Target, a bacterial rhodanese-related sulfurtransferase: MKNLALRLQALLIELSDGEWEHGAGITIENIDNPGWSIRLALTGTPLSELKVDEVFHDRSDFDWIHARVASRAPDKILEITCGPNNLEEAFTLFFQLLAPHLGVLQDLD

Starting binder, a nanobody of 120 residues: QVQLQESGGGLVQPGGSLRLSCAASGLYFGLYIVSWYRQAPGKERELVATTNRIGSKTQYADSVKGRFTISRDNAKNTVSLQMNSLKPEDTAVYYCNLRLISSSDDENYWGQGTQVTVSS

Modelled complex:
Amino acid sequence: MKNLALRLQALLIELSDGEWEHGAGITIENIDNPGWSIRLALTGTPLSELKVDEVFHDRSDFDWIHARVASRAPDKILEITCGPNNLEEAFTLFFQLLAPHLGVLQDLD
Amino acid sequence: QVQLQESGGGLVQPGGSLRLSCAASGLYFGLYIVSWYRQAPGKERELVATTNRIGSKTQYADSVKGRFTISRDNAKNTVSLQMNSLKPEDTAVYYCNLRLISSSDDENYWGQGTQVTVSS
């Protein structure tokens, strides 16, 4: 993923409004099977009505990706999880889903 | 609609064996941590065995280690509990439980349970 750090910075700056960044915000963490989780709070942002068809590509034990928008009251969350070696794929999908809705991301290659 | 169905319970003599099965539908089974719990009359429900998404890591209650084996088959959407060397204290209703690995909420599902009775 080209410019991953710059894309994350641009996303944080664009969504921060004095309130959003004190809530669920952006979370990137390992999970216990093993793998990665990327979560983005959508509520109260220009992305609040983002529609994502749920997808699960289960290719092998360590090669999988799942994406959906989930309700985590009071928040609506874009959630992408993946196997331990799928982190680049997960970020690629994450920004592909966001870029049509955020001009700042479209300007980053 | 999510459905979980346990099977394989029954009456068995001490020292005998049973194999429980739980079949899941209406969900992406590979996204769930799978566990077996049991509840004896008048007791709290207790964890018996658990396994990660692919079945590569397992944990067992001390009372069943070496006697019980959890396994899963993600292609068939099933989880099993092989119970060997059964004892009267293993008598309980056994439940399968699926907990979503990718969520911080308590998205999880329970089966209706299957009775296991160990008596002479």
């Amino acid at each position: 993923m080209k410019n991953l750090a710059l894309r994350l910075q641009a996303l944080l700056i664009e969504l921060s409004d004095g309130e959003w960044e004190h809530g669920a915000g952006i979370t990137i963490e390992n999970i216990d099977n093993p793998g990665w989780s990327i979560r983005l709070a959508l509520t109260g942002t220009p992305l609040s009505e983002l529609k994502v068809d749920e997808v699960f590509h289960d290719r092998s034990d360590f090669d999988w990706i799942h994406a959906r928008v989930a309700s985590r009251a009071p928040d609506k969350i874009l959630e992408i999880t993946c196997g331990p070696n799928n982190l680049e794929e997960a970020f690629t999908l994450f920004f592909q889903l966001l870029a049509p809705h955020l001009g700042v991301l479209q300007d980053l290659d | 609609q999510v459905q979980l169905q346990e099977s394989g319970g029954g009456l068995v003599q001490p020292g005998g064996s049973l194999r429980l099965s739980c079949a899941a539908s209406g969900l992406y089974f590979g996204l769930y941590i799978v566990s077996w719990y049991r509840q004896a009359p008048g007791k709290e429900r207790e964890l018996v065995a658990t396994t990660n998404r692919i079945g590569s890591k397992t944990q067992y209650a001390d009372s069943v280690k070496g006697r019980f084996t959890i396994s899963r088959d993600n292609a068939k959407n099933t989880v099993s509990l092989q119970m060997n060397s059964l004892k009267p204290e293993d008598t309980a209703v056994y439940y399968c439980n699926l907990r979503l690995i990718s969520s911080s909420d308590d998205e999880n599902y329970w089966g209706q349970g299957t009775q296991v009775t160990v008596s002479s």

The site was a face of target strands, with nonpolar I31, F56, W64 and I77 among charged D58, R39, R68, R72 and E79, bordered by loops carrying N33 and D61. Residues are numbered sequentially along each chain, not by an antibody scheme, and every replacement was made in the binder. All structures and changes in binding were computed, not measured. Each step was compared with the parent sequence, the best design up to that point.

## Step 1: positions 101 and 105

I101V/D105E altered two CDR3 residues. I101 had packed against target N33 and W64, and D105 had formed a salt bridge with target R72. Introducing the pair gave no real shift in predicted binding, and the parent sequence stayed. V101 only grazed the target and E105 made no lasting contact, so the contacts did not explain the tie.

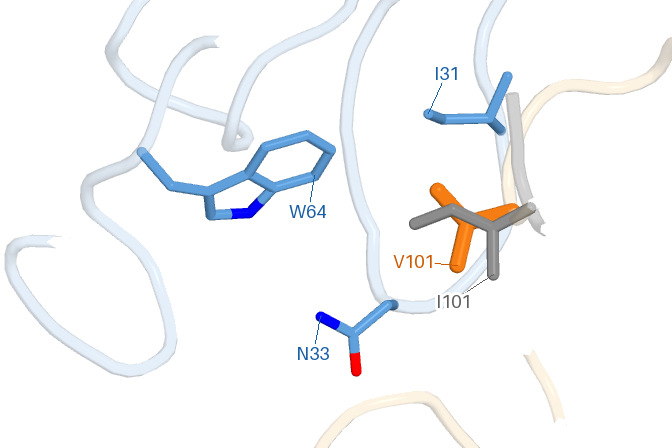
I101V near target I31, N33 and W64, with the old side chain gray, the new one orange and target residues blue. In every panel, a dashed line is a polar contact in that particular model; only those that persist from model to model count as bonds in the text.

## Step 2: positions 30 and 31

G30I/L31N fell in CDR1, where G30 had brushed target F56 and L31 had rested on target F56, W64 and H66. For this pair, the model expected binding to fall, and it was dropped. No reliable pose emerged. A polar amide probably suited that aromatic patch less than leucine, though the added bulk at 30 could also have mattered.

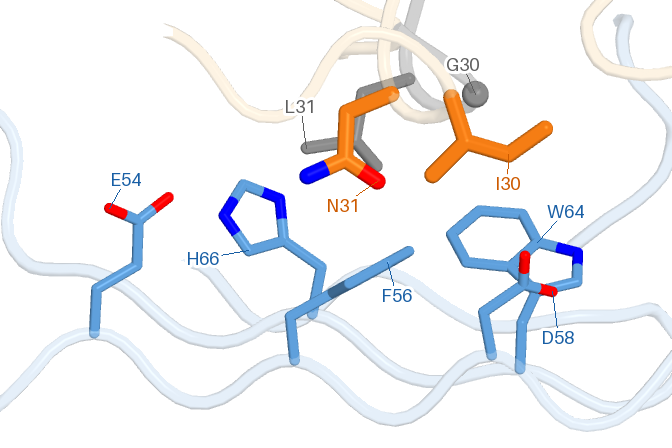
L31N and G30I near target F56, D58, W64 and H66.

## Step 3: positions 28 and 53

Next came Y28R/R53K. In CDR1, Y28 had lain against target E54 and F56. In CDR2, R53 had paired with target D58, packed on N33 and W64, and hydrogen-bonded to N33 and the backbone of S60 and D61. The computed verdict was detrimental, and the variant, which had no dependable pose, was discarded. Lysine keeps the charge but lacks arginine's flat, multi-donor tip, which may have been needed. Losing the ring at 28 was another possible cause.

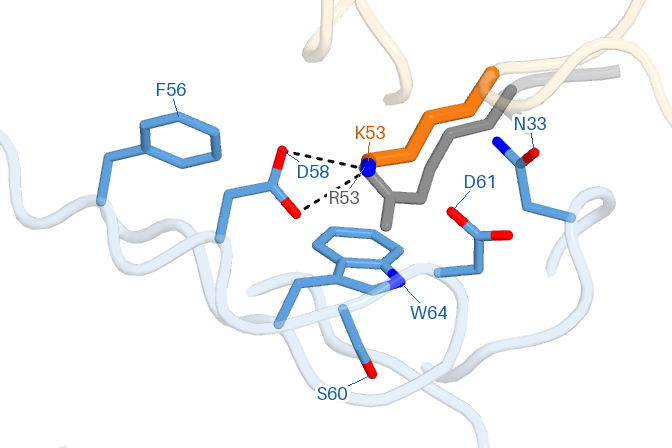
R53K near target N33, D58, S60, D61 and W64.

## Step 4: positions 30, 54, 103 and 104

G30S/I54A/S103M/S104A spanned all three CDRs. G30 had skimmed target F56, and I54 had packed on target D61. S103 had lightly touched target R39, R72 and E79, while S104 had hydrogen-bonded to target R39. Introducing all four brought a large improvement in predicted binding, and this became the parent sequence.

S30 hydrogen-bonded to target D58, and A54 still met target D61. M103 lay across target I31, S37 and R39, with a backbone hydrogen bond to E79, and A104 packed on target I77 and E79. Target R68 traded binder E107 for S102 and D105. Covering nonpolar strand surface plausibly helped, but no single replacement could be credited.

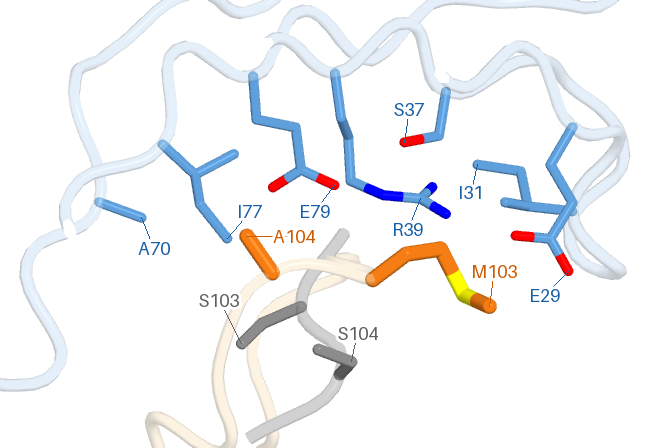
S103M and S104A near target I31, S37, R39, I77 and E79.

## Step 5: positions 54, 100, 101 and 103

Before A54S/L100E/I101N/M103H, A54 had touched target D61, L100 had grazed target H66 and R68, I101 had packed on target N33, and M103 had covered target I31, S37 and R39. The model expected binding to fall sharply, so the parent sequence stood.

The pose shifted and new polar contacts formed: S54 with target D61, H103 with target E29, and E100 with target R68 and R72. However, E100 also approached the like-charged target E79, N101 hardly reached the surface, and binder L31 left target W64. The new bonds apparently did not repay the repulsion and lost packing.

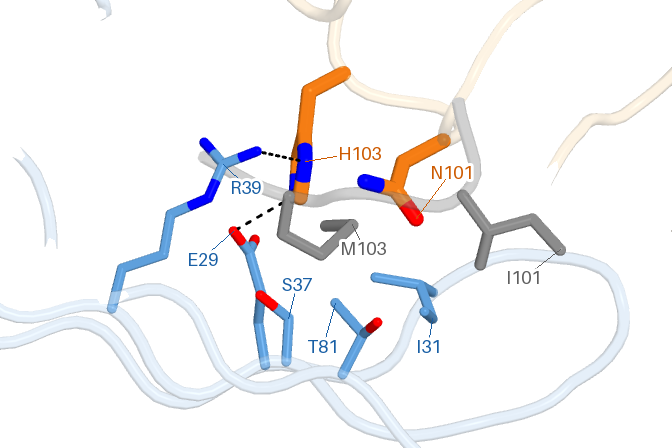
M103H and I101N near target E29, I31, S37, R39 and T81.

## Step 6: positions 33 and 34

I33D/V34A changed the end of CDR1. Binder I33 had made only glancing contact with target N33, and V34 had no steady partner. The computed verdict was beneficial, and both replacements were carried forward. D33 hydrogen-bonded to target N33, while A34 stayed out of contact. A carboxylate suits a neighbouring amide, making D33 the likelier contributor, although it was not tested alone.

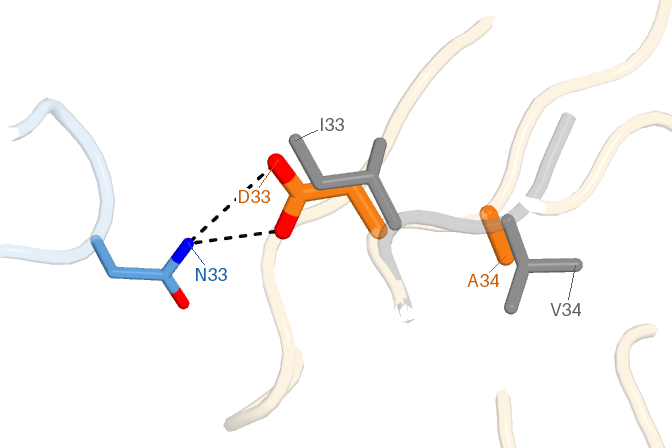
I33D and V34A with target N33.

## Step 7: positions 28, 31, 54 and 104

Y28Q/L31H/A54K/A104K replaced four packing residues. Y28 and L31 had shared target F56, with L31 also on H66. A54 had met target D61, and A104 had sat on target I77 and E79. Introducing the set caused a large decline in predicted binding, and it was rejected. The binder could not be placed with confidence. Weaker packing on target F56 or crowding by the long lysines may have been responsible, despite the acids nearby.

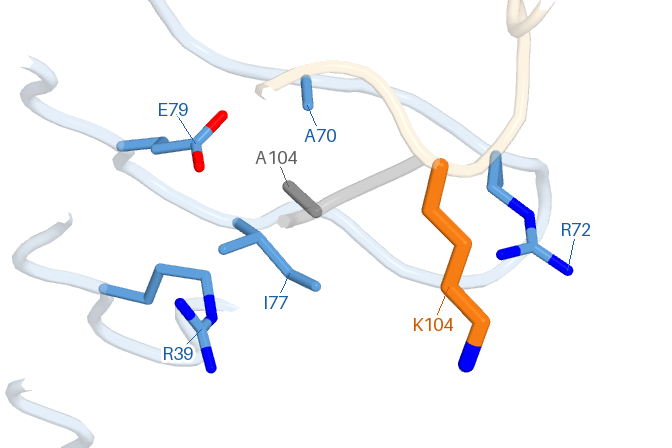
A104K near target R39, A70, R72, I77 and E79.

## Step 8: positions 33 and 104

D33I/A104S restored two starting residues. Binder D33 had hydrogen-bonded to target N33, and A104 had packed on target I77 and E79, bonding to the latter through its backbone. For this pair, the model expected binding to fall steeply, and the parent sequence was kept.

I33 merely brushed target D32, and S104 had no stable contact. Binder N52 and I101 both lost target N33, and M103 lost target I31. The two replacements seemed to have loosened their neighbours as well.

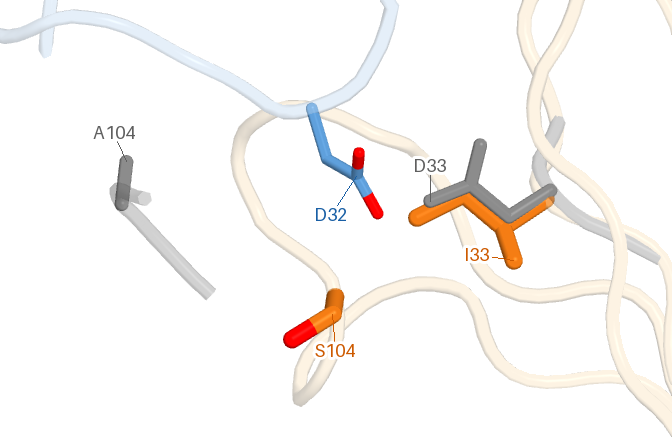
A104S and D33I, with target D32.

## Step 9: positions 30 and 103

S30H/M103Y put rings in place of S30, the partner of target D58, and M103, which had lain over target I31, S37 and R39. The computed verdict was strongly detrimental, with no trustworthy pose, and neither replacement was retained. Rigid rings may have fitted poorly where a small hydroxyl and a flexible chain had sat, though either could have been the cause.

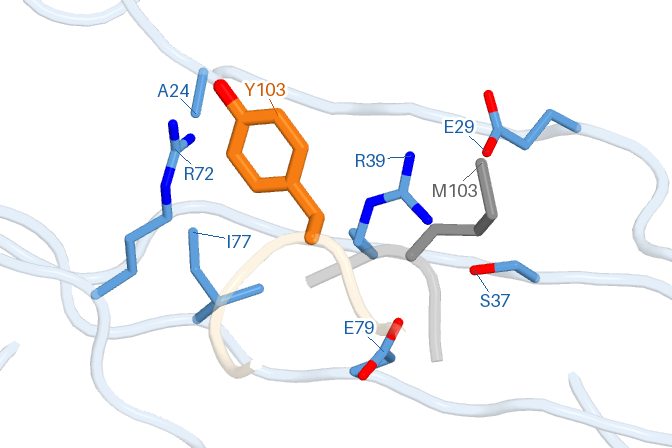
M103Y near target E29, S37, R39, I77 and E79.

## Step 10: positions 99 and 108

R99K/N108Q made conservative changes to two CDR3 residues that had no steady contact with the target. Introducing them gave an improvement in predicted binding, and the variant became the parent sequence. Neither K99 nor Q108 gained a lasting partner, so the contacts offered no explanation. An effect on loop shape was possible.

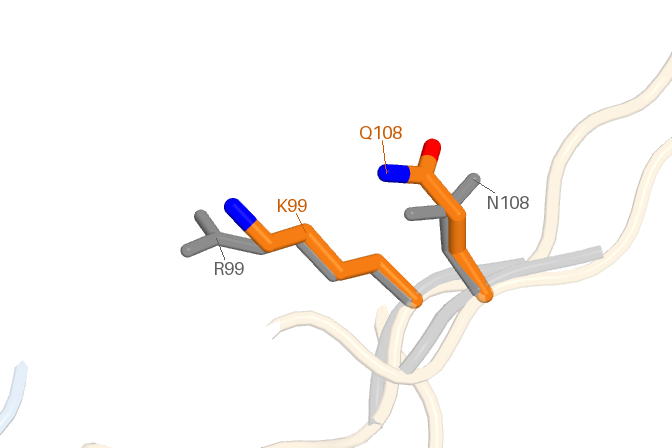
R99K and N108Q, with no target residue close enough to be drawn.

## Step 11: positions 28 and 102

In Y28V/S102N, the outgoing Y28 had packed on target F56, and S102 had hydrogen-bonded to target R68 and E79. The model expected binding to fall a long way, and the pair was set aside. No convincing pose was found. Valine may have been too short to reach target F56, or asparagine too large for the serine's place between two charged side chains.

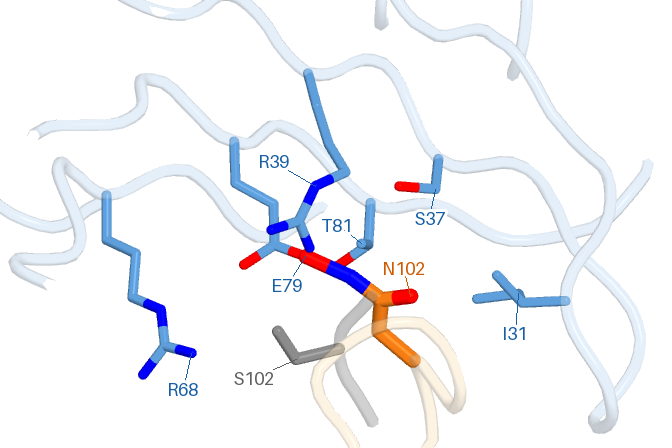
S102N near target R39, R68, E79 and T81.

## Step 12: positions 53 and 104

R53N/A104N placed amides at two positions. R53 had linked target N33, D58, S60, D61 and W64, and A104 had fitted against target I77 and E79. The computed verdict was heavily detrimental, so the parent sequence remained. The pose was uncertain. Asparagine lacks arginine's reach and charge, and it is bulkier and more polar than alanine, so both replacements were plausible causes.

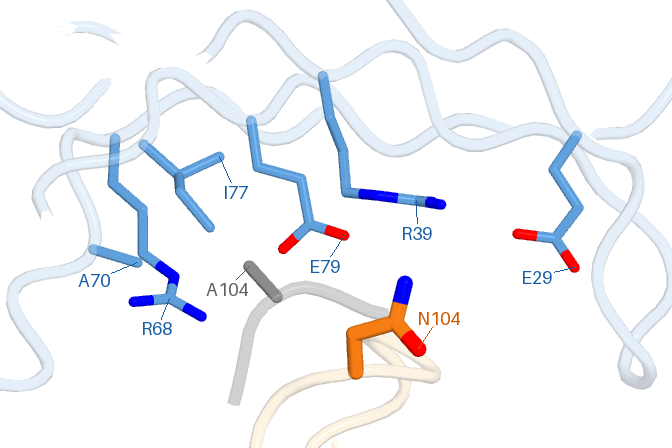
A104N near target R39, R68, A70, I77 and E79.

## Step 13: positions 53 and 101

R53W/I101L changed two residues that had both touched target N33 and W64, with R53 also forming the salt bridge to target D58. Introducing them produced a large decline in predicted binding, and both were dropped. The model settled on no clear pose. Tryptophan offers packing surface but cannot reproduce arginine's polar network, which probably mattered more than the subtler change at 101.

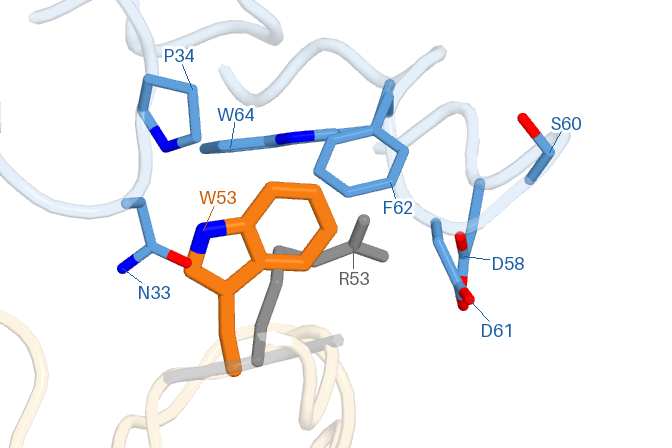
R53W near target N33, D58, S60, D61 and W64.

## Step 14: positions 28, 31, 103 and 106

Y28F/L31R/M103I/D106R involved both CDR1 and CDR3. Y28 had touched target F56, L31 target F56, W64 and H66, and M103 target I31, S37 and R39. D106 had formed a salt bridge with target R72. The model expected binding to fall severely, and the set was not kept. Without a credible pose, the causes could only be inferred: R31 brought charge to an aromatic patch, R106 could repel target R72, and branched I103 had less reach than methionine.

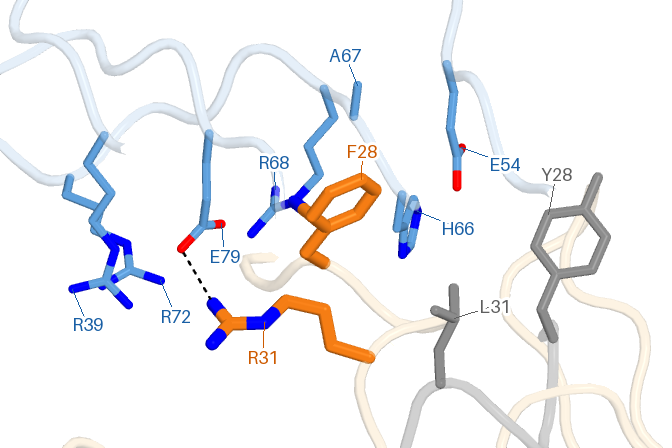
L31R and Y28F with target E54, H66, R68 and R72.

## Step 15: positions 53, 100, 101 and 106

Before R53T/L100F/I101M/D106W, R53 had held its network around target D58, and L100 had skimmed target H66 and R68. I101 had packed on target N33 and W64, and D106 had paired with target R72. The computed verdict was strongly detrimental, leaving the parent sequence in place.

In a shifted pose, F100 packed on target H66 and R68, M101 on target I31 and W64, and W106 on a stretch including target A70, R72 and I77. T53 bonded only to target N33, and binder S30, D33 and N52 all lost their hydrogen bonds. Extra packing apparently could not replace this polar network.

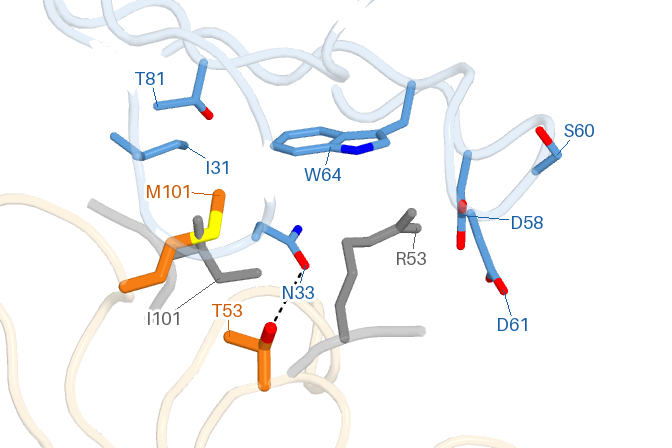
R53T and I101M near target I31, N33, D58, D61 and W64.

## Step 16: positions 28 and 105

Y28F/D105T removed the hydroxyl from Y28, which had packed on target F56, and the charge from D105, which had paired with target R68 and leaned on R72. Introducing the pair left predicted binding about level, and the parent sequence was unchanged.

F28 kept the packing, suggesting that the ring was what counted. T105 made little contact and binder S102 lost its bond to target R68, but binder E107 took over the salt bridge and the A104 backbone bonded to target R72, perhaps compensating.

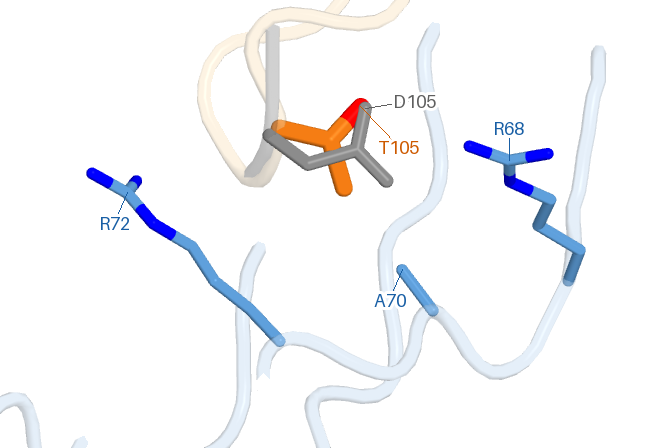
D105T near target R68, A70 and R72.

## Step 17: positions 54 and 104

A54I/A104S returned two alanines to their starting identities. A54 had packed on target D61 and F62, and A104 on target I77 and E79. The model expected binding to fall, and the alanines were retained. I54 and S104 kept those partners, with S104 hydrogen-bonding to target E79, but binder M103 lost target S37. The contacts explained little, though the larger side chains may have disturbed the fit.

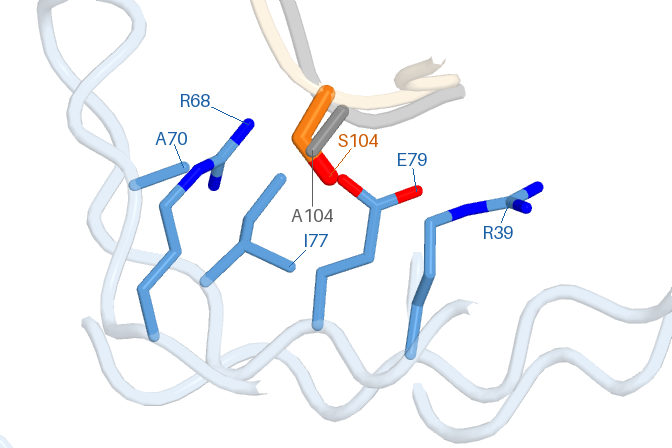
A104S near target R39, R68, A70, I77 and E79.

## What the target wanted

The best design came from step 10 and carried G30S/I33D/V34A/I54A/R99K/S103M/S104A/N108Q. Its modelled interface was confident, and its predicted binding was far better than the starting binder's.

Final sequence: QVQLQESGGGLVQPGGSLRLSCAASGLYFSLYDASWYRQAPGKERELVATTNRAGSKTQYADSVKGRFTISRDNAKNTVSLQMNSLKPEDTAVYYCNLKLISMADDEQYWGQGTQVTVSS

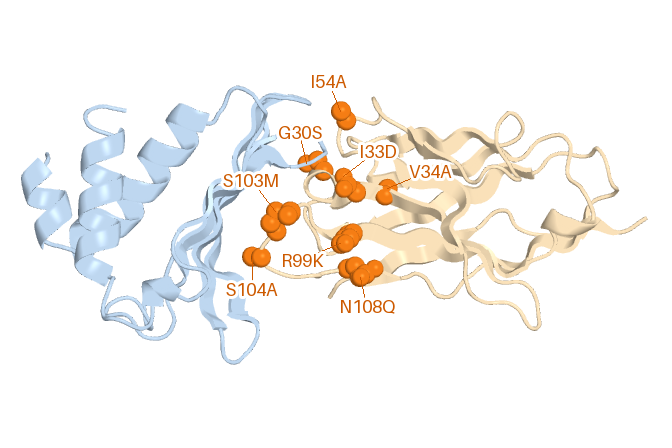
The final complex, target pale blue and binder pale orange, with side chains that differ from the start shown as orange spheres.

Because replacements came in groups, the preferences at individual positions remained inferences. The predictions favored a polar network around target N33 and D58, made by binder R53, S30, D33 and N52. Every variant lacking R53 fared worse. Beside this network, they favored nonpolar cover for target F56, W64 and H66: an aromatic ring at binder 28, either tyrosine or phenylalanine, and leucine at 31. Alanine at binder 54 suited target D61 and F62.

In CDR3, the predictions favored a nonpolar residue at 101, serine at 102 between target R68 and E79, flexible methionine at 103 over target I31, S37 and R39, and alanine at 104 against target I77. Aspartate at 106 complemented target R72, whereas 105 tolerated change.

They argued against polar or charged residues at binder 31, rings at 30 or 103, anything larger than alanine at 104, and an acid at 100 near target E79. New contacts elsewhere did not make up for disrupting the network at target N33 and D58.